User: The target is a bacterial MPN domain-containing protein, possibly just one domain of it. Where does this minibinder sit on it?

Target sequence: MSIMRLPSGLRVGVQLVRQGKAKYGISITNPGEVLKLLVCLQKQDREHFLTIHLDSRNQILGMETVSIGSLNYSIVHPRECFKASLLLNAASMILVHNHPSGSLEPSEEDVSLTKRMIQAGRLLGIEVLDHVIISGDGYMSFKEKQMMSA

Starting binder: STEAEDEAEFQRDLAAIRAARTPEEMRALAVDIKRRVGERLKRNLPKNNRRLTQEKASALLDAMINAFV

Structure prediction before any mutation:
Amino acid sequence: MSIMRLPSGLRVGVQLVRQGKAKYGISITNPGEVLKLLVCLQKQDREHFLTIHLDSRNQILGMETVSIGSLNYSIVHPRECFKASLLLNAASMILVHNHPSGSLEPSEEDVSLTKRMIQAGRLLGIEVLDHVIISGDGYMSFKEKQMMSA
Amino acid sequence: STEAEDEAEFQRDLAAIRAARTPEEMRALAVDIKRRVGERLKRNLPKNNRRLTQEKASALLDAMINAFV
């Protein structure tokens, strides 16, 4: 499965279902479930940026690591993030990254990227449901903080 | 041939992307492209045909994003 990738150094059992045809599996309906799925990100010493691709029933179709290391937002770009969603025929996507520092505060770049991703998702008919920041202190959800406006 | 048909379809999709004038037109095209790519990738394609399908889908995505994002 060329679309699904596990981040380097992660030891998470990520459920990969058949491309474009999820019969059942892990569904995600709130950001706490994202943390439970990706608890391994709480202890990573580098920033990982991931996309989770969902069907219309919020079941995971696949997950892709887009970047590892200091986030470079010229590399984390809508065209790189939406490739897997297009190939999986996903209905929606969740953005996830971790802060090794422990901070849950989004940077200005995080906010700007999220707005661009929301706009691209509206264009492509692949809704960006949330952006979740994970750290040793827990998680921060853009949706819970009402920051999903673009 | 199916390869020639696939290439012609790809060129038509590129032309339609270039012709779209509103975000609404682009979304309708994107939804249709996404559906057709998904249907093709459900098939048990030879490895090279699968790779080419993915490459063309990525090129269409780039074109759509460059036009409106």

Advisor: The site is mostly helical, covering target residues H77 to A91 and Q119 to I126. It combines exposed leucines (L86, L87, L123, L124) with basic residues (R79, K83, R122), and the binder faces it with its second and third helices. All structures and binding outcomes here are computed, not measured.

User: What does P23L do to the starting binder?

Advisor: The mutant is predicted to bind worse. The binder's P23 only grazes target L123, whereas leucine packs against it, so the contacts do not explain the decline. Proline may help by shaping the start of helix 2. The starting design remains the current lead.

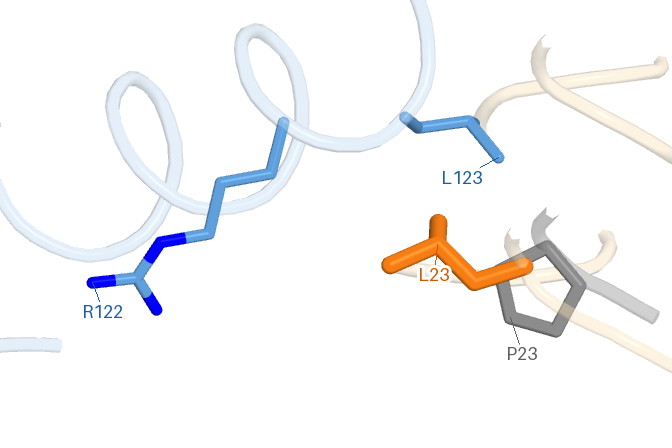
P23L beside target R122 and L123, with the old side chain gray, the new one orange and target residues blue. Dashes in these pictures mark polar contacts in a single prediction; the discussion ignores those that don't recur across predictions.

User: What about M64Q, in helix 3?

Advisor: Predicted binding is much weaker, and the mutation is dropped. Methionine rests against target L124, but with glutamine the binder has no reliable placement. A polar amide probably makes a poor substitute for a flexible, nonpolar chain on this leucine.

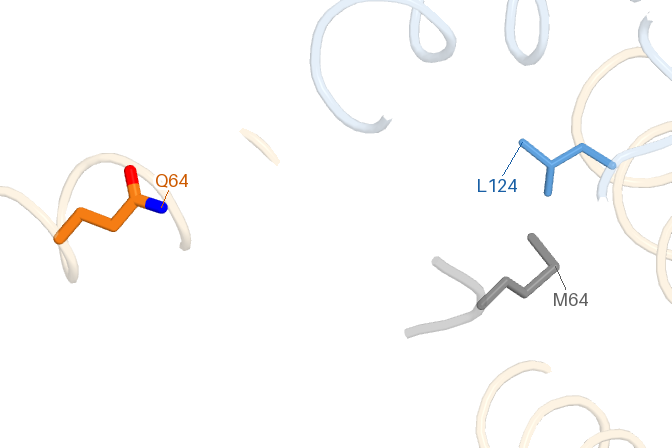
M64Q, laid onto the earlier design's pose, near target L124.

User: And R51Q?

Advisor: It is predicted to be tolerated, without real gain or loss. Neither arginine nor glutamine at this helix 3 position keeps a steady contact with the target, which likely explains the indifference. The current lead keeps R51.

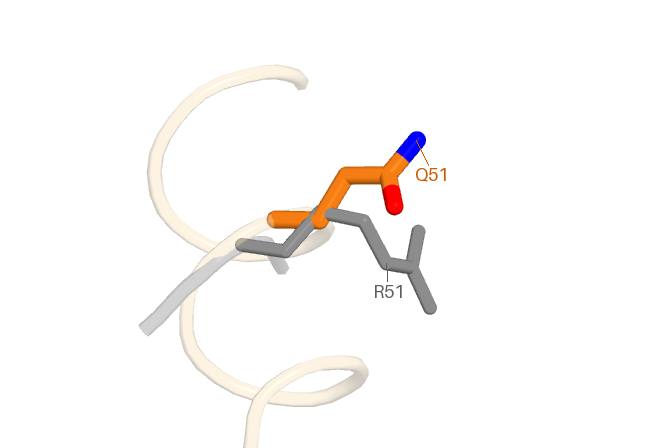
R51Q, with no target residue close enough to draw.

User: How does I65T fare?

Advisor: The modelled interface deteriorates. From helix 3, isoleucine packs against target P78, R79 and L124, while threonine only brushes them. Both branch close to the backbone, but threonine is smaller and more polar, so it probably fills the space less well. I65 stays.

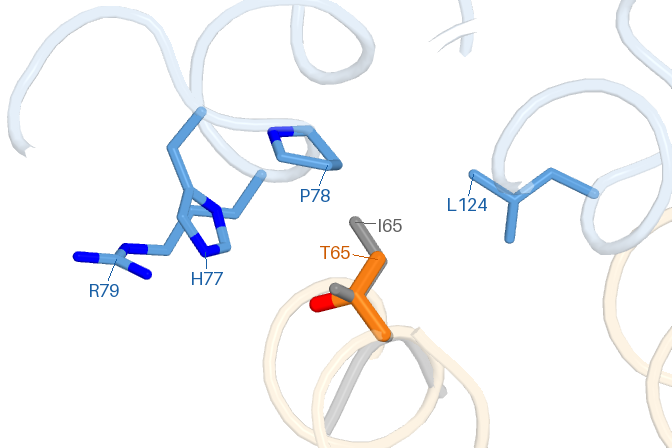
I65T among target H77, P78, R79 and L124.

User: What happens with P23E/M64L?

Advisor: This mutant is expected to be a much weaker binder and is set aside. Binder P23 lightly touches target L123 and M64 lies against L124, but after the change no dependable pose emerges. Neither mutation can be blamed alone. Leucine is nonpolar too, so if position 64 is responsible, methionine's shape may matter along with its greasiness.

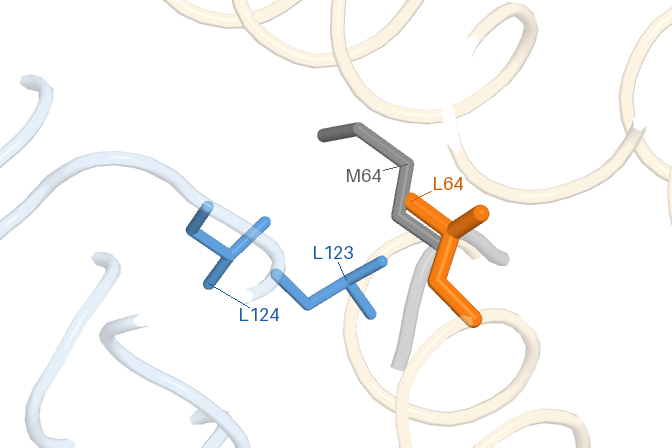
M64L near target L123 and L124.

User: Next is K34E/F68K.

Advisor: The pair is predicted to be severely damaging, so the current lead stands. In helix 2, K34 packs against target L86, N89 and I126 and hydrogen-bonds to the backbone of A90. In helix 3, F68 covers target L123. The mutant cannot be placed with confidence. Glutamate cannot donate lysine's hydrogen bond, and lysine brings a charge to a leucine surface, so either or both could be responsible.

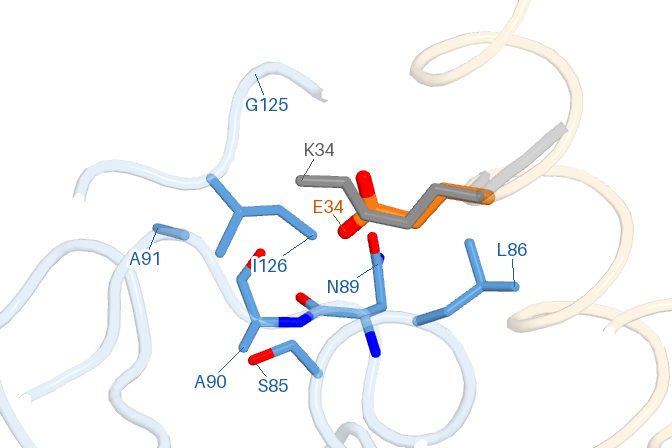
K34E, laid onto the earlier design's pose, near target L86, N89, A90 and I126.

User: What does I65D give?

Advisor: It is predicted to bind far worse and is not kept. Isoleucine's contacts with target P78, R79 and L124 give way to an uncertain pose. Aspartate might seem a partner for R79, but together with the threonine result, this suggests that the spot needs nonpolar bulk.

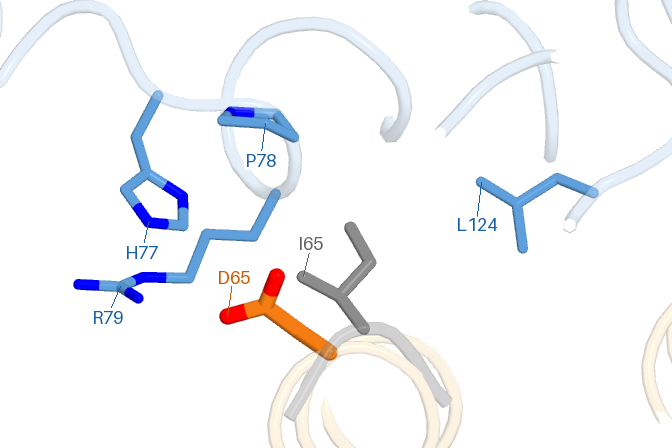
I65D, laid onto the earlier design's pose, near target H77, P78, R79 and L124.

User: And L41F, in helix 2?

Advisor: The modelled interface improves, and this mutant becomes the current lead. Both side chains pack against target L87, but the broader ring may seat the binder a little differently. Binder K34 gains a hydrogen bond to target N89, binder A57 meets target L87, and binder L61 reaches target L86. The binder's I65 loses its packing on target R79.

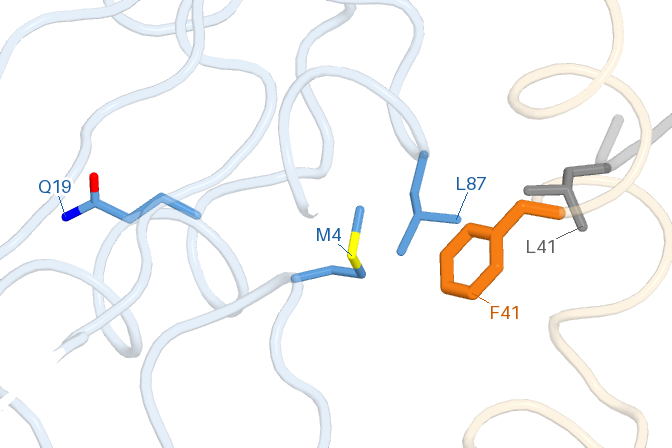
L41F with target M4, Q19 and L87.

User: With F41 in place, what does I65A do?

Advisor: Predicted binding is far weaker, so I65 is retained. Isoleucine packs on target P78 in the current lead, and alanine leaves the binder without a convincing pose. Since alanine is nonpolar and suits helices, missing bulk is the likely problem, and threonine and aspartate are also smaller than isoleucine.

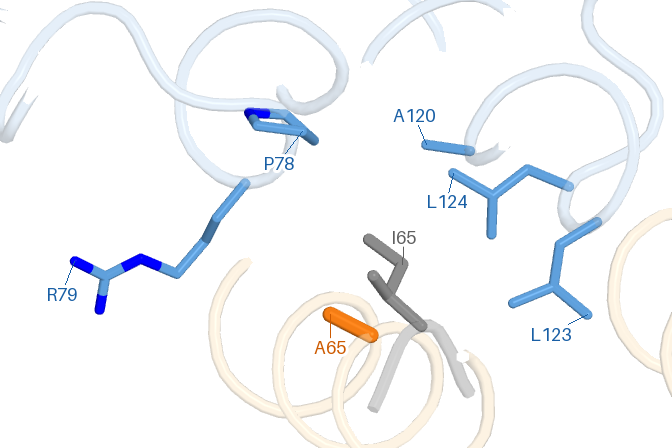
I65A near target P78, R79, A120, L123 and L124.

User: How about L61Y?

Advisor: The modelled interface deteriorates sharply, and the mutation is discarded. Binder L61 sits in the middle of the site, reaching from helix 3 to target R79, F82, K83, L86 and L124. With tyrosine, the binder's position becomes unreliable. So enclosed a space may have no room for the ring or its hydroxyl.

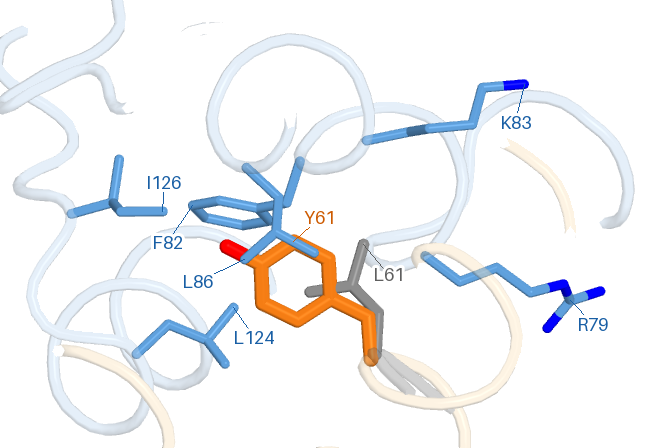
L61Y, laid onto the earlier design's pose, among target R79, F82, K83, L86, L124 and I126.

User: And L61F?

Advisor: This too is expected to be a far weaker binder, and L61 stays. Leucine's snug fit between target F82, L86 and L124 again gives way to no trustworthy pose. Phenylalanine lacks the hydroxyl, so the size and flat shape of the ring are the likelier trouble in both mutants.

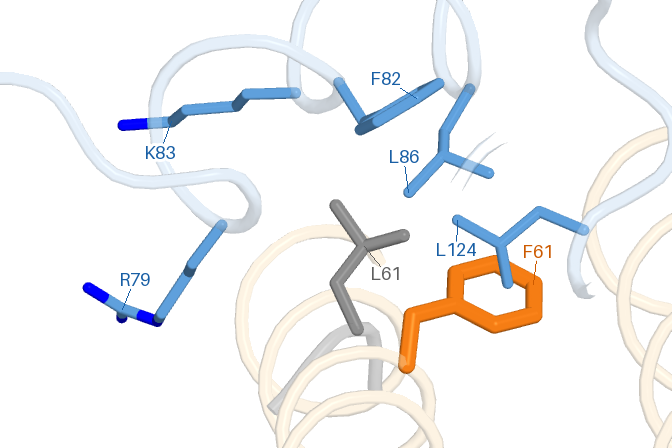
L61F among target R79, F82, K83, L86 and L124.

User: What comes of A30L/Q54M?

Advisor: The mutant is predicted to bind much worse and goes no further. Binder position 30, in helix 2, still contacts target L124, and position 54, in helix 3, still contacts target K83 and L87. Binder I65 and V69 pick up target R79 and A120 respectively, but binder K34 loses its packing on target N89 and its hydrogen bonds to N89 and the A90 backbone. Extra bulk may shift the binder and dislodge that lysine, though the two mutations' effects cannot be separated.

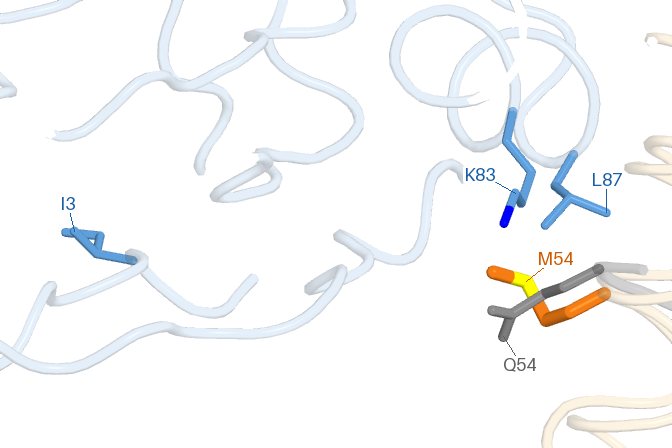
Q54M near target I3, K83 and L87.

User: What about R35Q?

Advisor: Predicted binding is essentially unchanged. Arginine and glutamine both just skim target N89 from helix 2, so the charge here seems to contribute little. The current lead keeps R35.

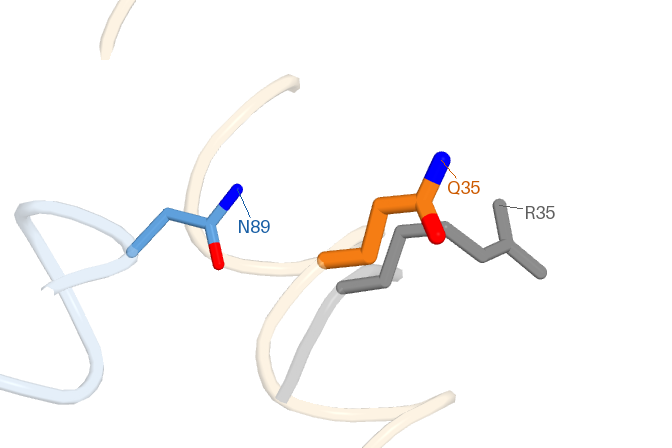
R35Q beside target N89.

User: And V69L, at the binder's C-terminus?

Advisor: It is predicted to be advantageous and joins F41 in the current lead. Valine, just past helix 3, hardly reaches target Q119 and L123. Leucine packs against both and against A120 as well. Its extra length probably lets it cover nonpolar surface at the edge of the site.

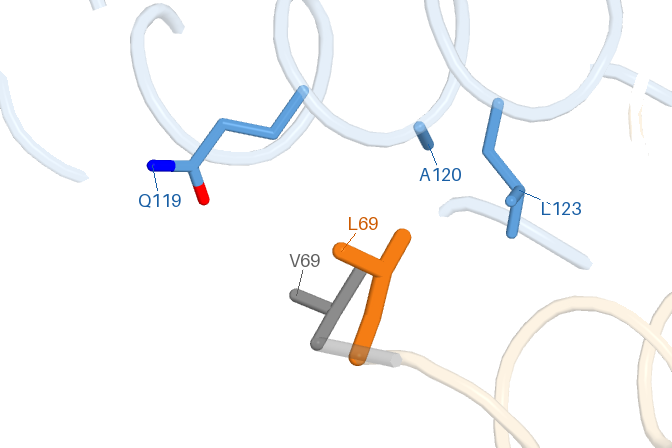
V69L with target Q119, A120 and L123.

User: How does G38S/Q54E turn out?

Advisor: This mutant is expected to be a stronger binder, and both mutations are carried forward. In helix 2, G38 only grazes target L86 and L87, while serine packs against target N89. Binder Q54 lies on target L87, whereas glutamate packs against target K83 and forms a salt bridge with it. Binder K34 gives up its hydrogen bond to target N89. The charge pairing is a plausible benefit, as is serine's better fit to a helix than glycine's, but neither mutation is tested alone.

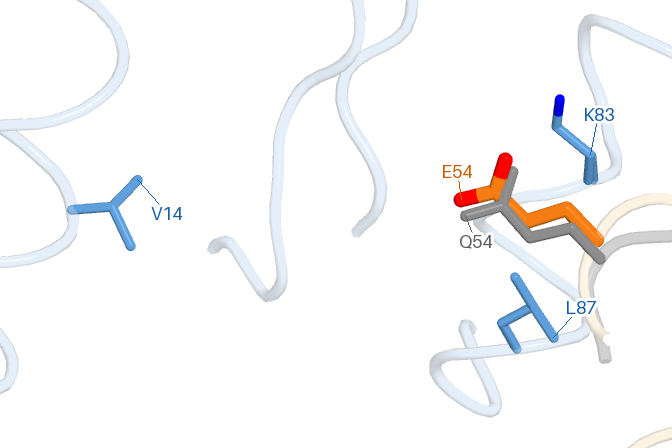
Q54E near target V14, K83 and L87.

User: What is the effect of M26W/R35K?

Advisor: Predicted binding becomes much weaker, so the current lead is unchanged. In helix 2, M26 packs on target L123, and tryptophan reaches L124 too. Binder position 35 still only skims target N89. Binder K34 gains hydrogen bonds to the backbone of target L124 and G125, and binder S38 gains one to that of L87. However, binder R27, A30 and K34 lose their packing on target G125, L124 and N89 respectively. Since R35Q is neutral, the bulky tryptophan is the likelier cause, perhaps by displacing the helix, but it is not isolated.

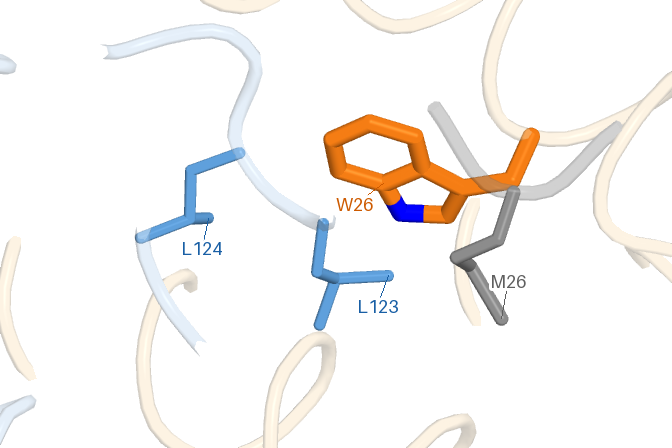
M26W against target L123 and L124.

User: What does A19K do?

Advisor: The mutation is predicted to be tolerated, with no clear benefit, and is not adopted. It lies in helix 1, where neither alanine nor lysine makes lasting contact with the target, so the added charge probably has little to act on.

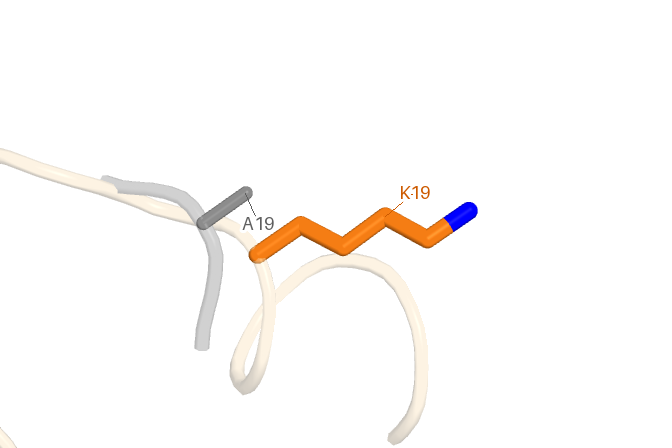
A19K, with no target residue near enough to be shown.

User: And A57M?

Advisor: The modelled interface deteriorates badly, and alanine stays. From helix 3, A57 packs against target L87. Methionine touches both L86 and L87, but the binder's V37 loses its own contact with L86. The longer side chain may crowd a spot that helix 2 already covers.

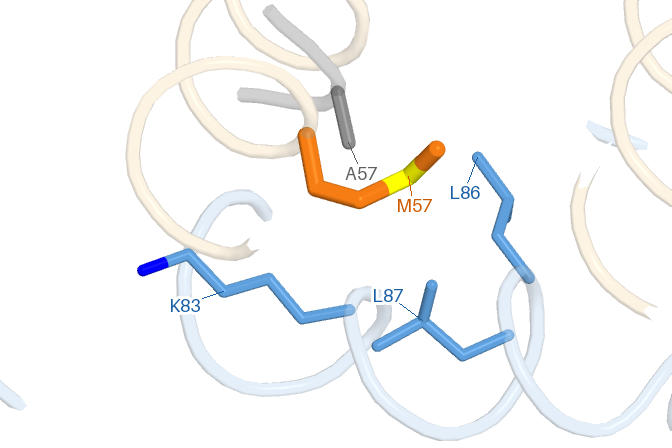
A57M near target K83, L86 and L87.

User: Which design comes out best overall?

Advisor: The best carries G38S/L41F/Q54E/V69L. It is predicted to bind far better than the starting design, and its interface is modelled with confidence.

Final binder: STEAEDEAEFQRDLAAIRAARTPEEMRALAVDIKRRVSERFKRNLPKNNRRLTEEKASALLDAMINAFL

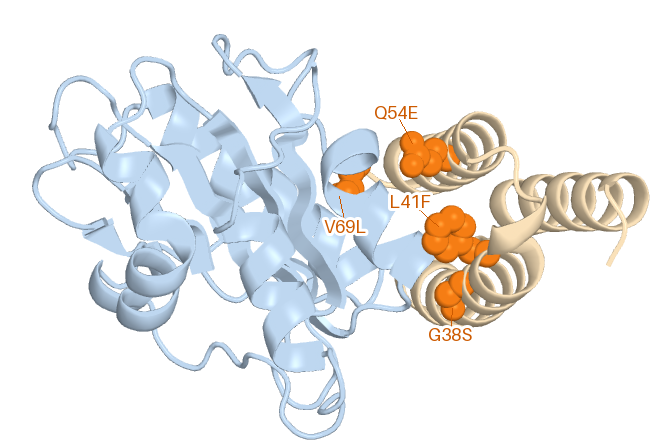
The whole final complex, with the target pale blue, the binder pale orange and side chains that differ from the start as orange spheres.

User: So what does this target want from a binder?

Advisor: The predictions favor a closely fitted nonpolar core. The binder's L61 nests among target F82, L86 and L124, with M64 on target L124 and I65 on target P78. Binder M26 and F68 cover target L123, and the small A30 and A57 lie against target L124 and L87. Added size is favored toward the edges, with phenylalanine at binder position 41 and leucine at 69.

Polar contacts frame that core. Binder R27 and K34 hydrogen-bond to the backbone of target R122 and A90, binder S38 rests on target N89, and binder E54 and D62 form salt bridges with target K83 and R79. Binder positions 19, 35 and 51 accept the polar substitutions tried.

The predictions argue against aromatic rings at binder position 61, smaller or polar residues at 65, glutamine at 64, leucine at 23 and a long side chain at 57. From paired mutations only, they also suggest caution about enlarging 26 or 30 and about replacing K34 or F68. An added contact seems worthwhile only when the surrounding fit survives it.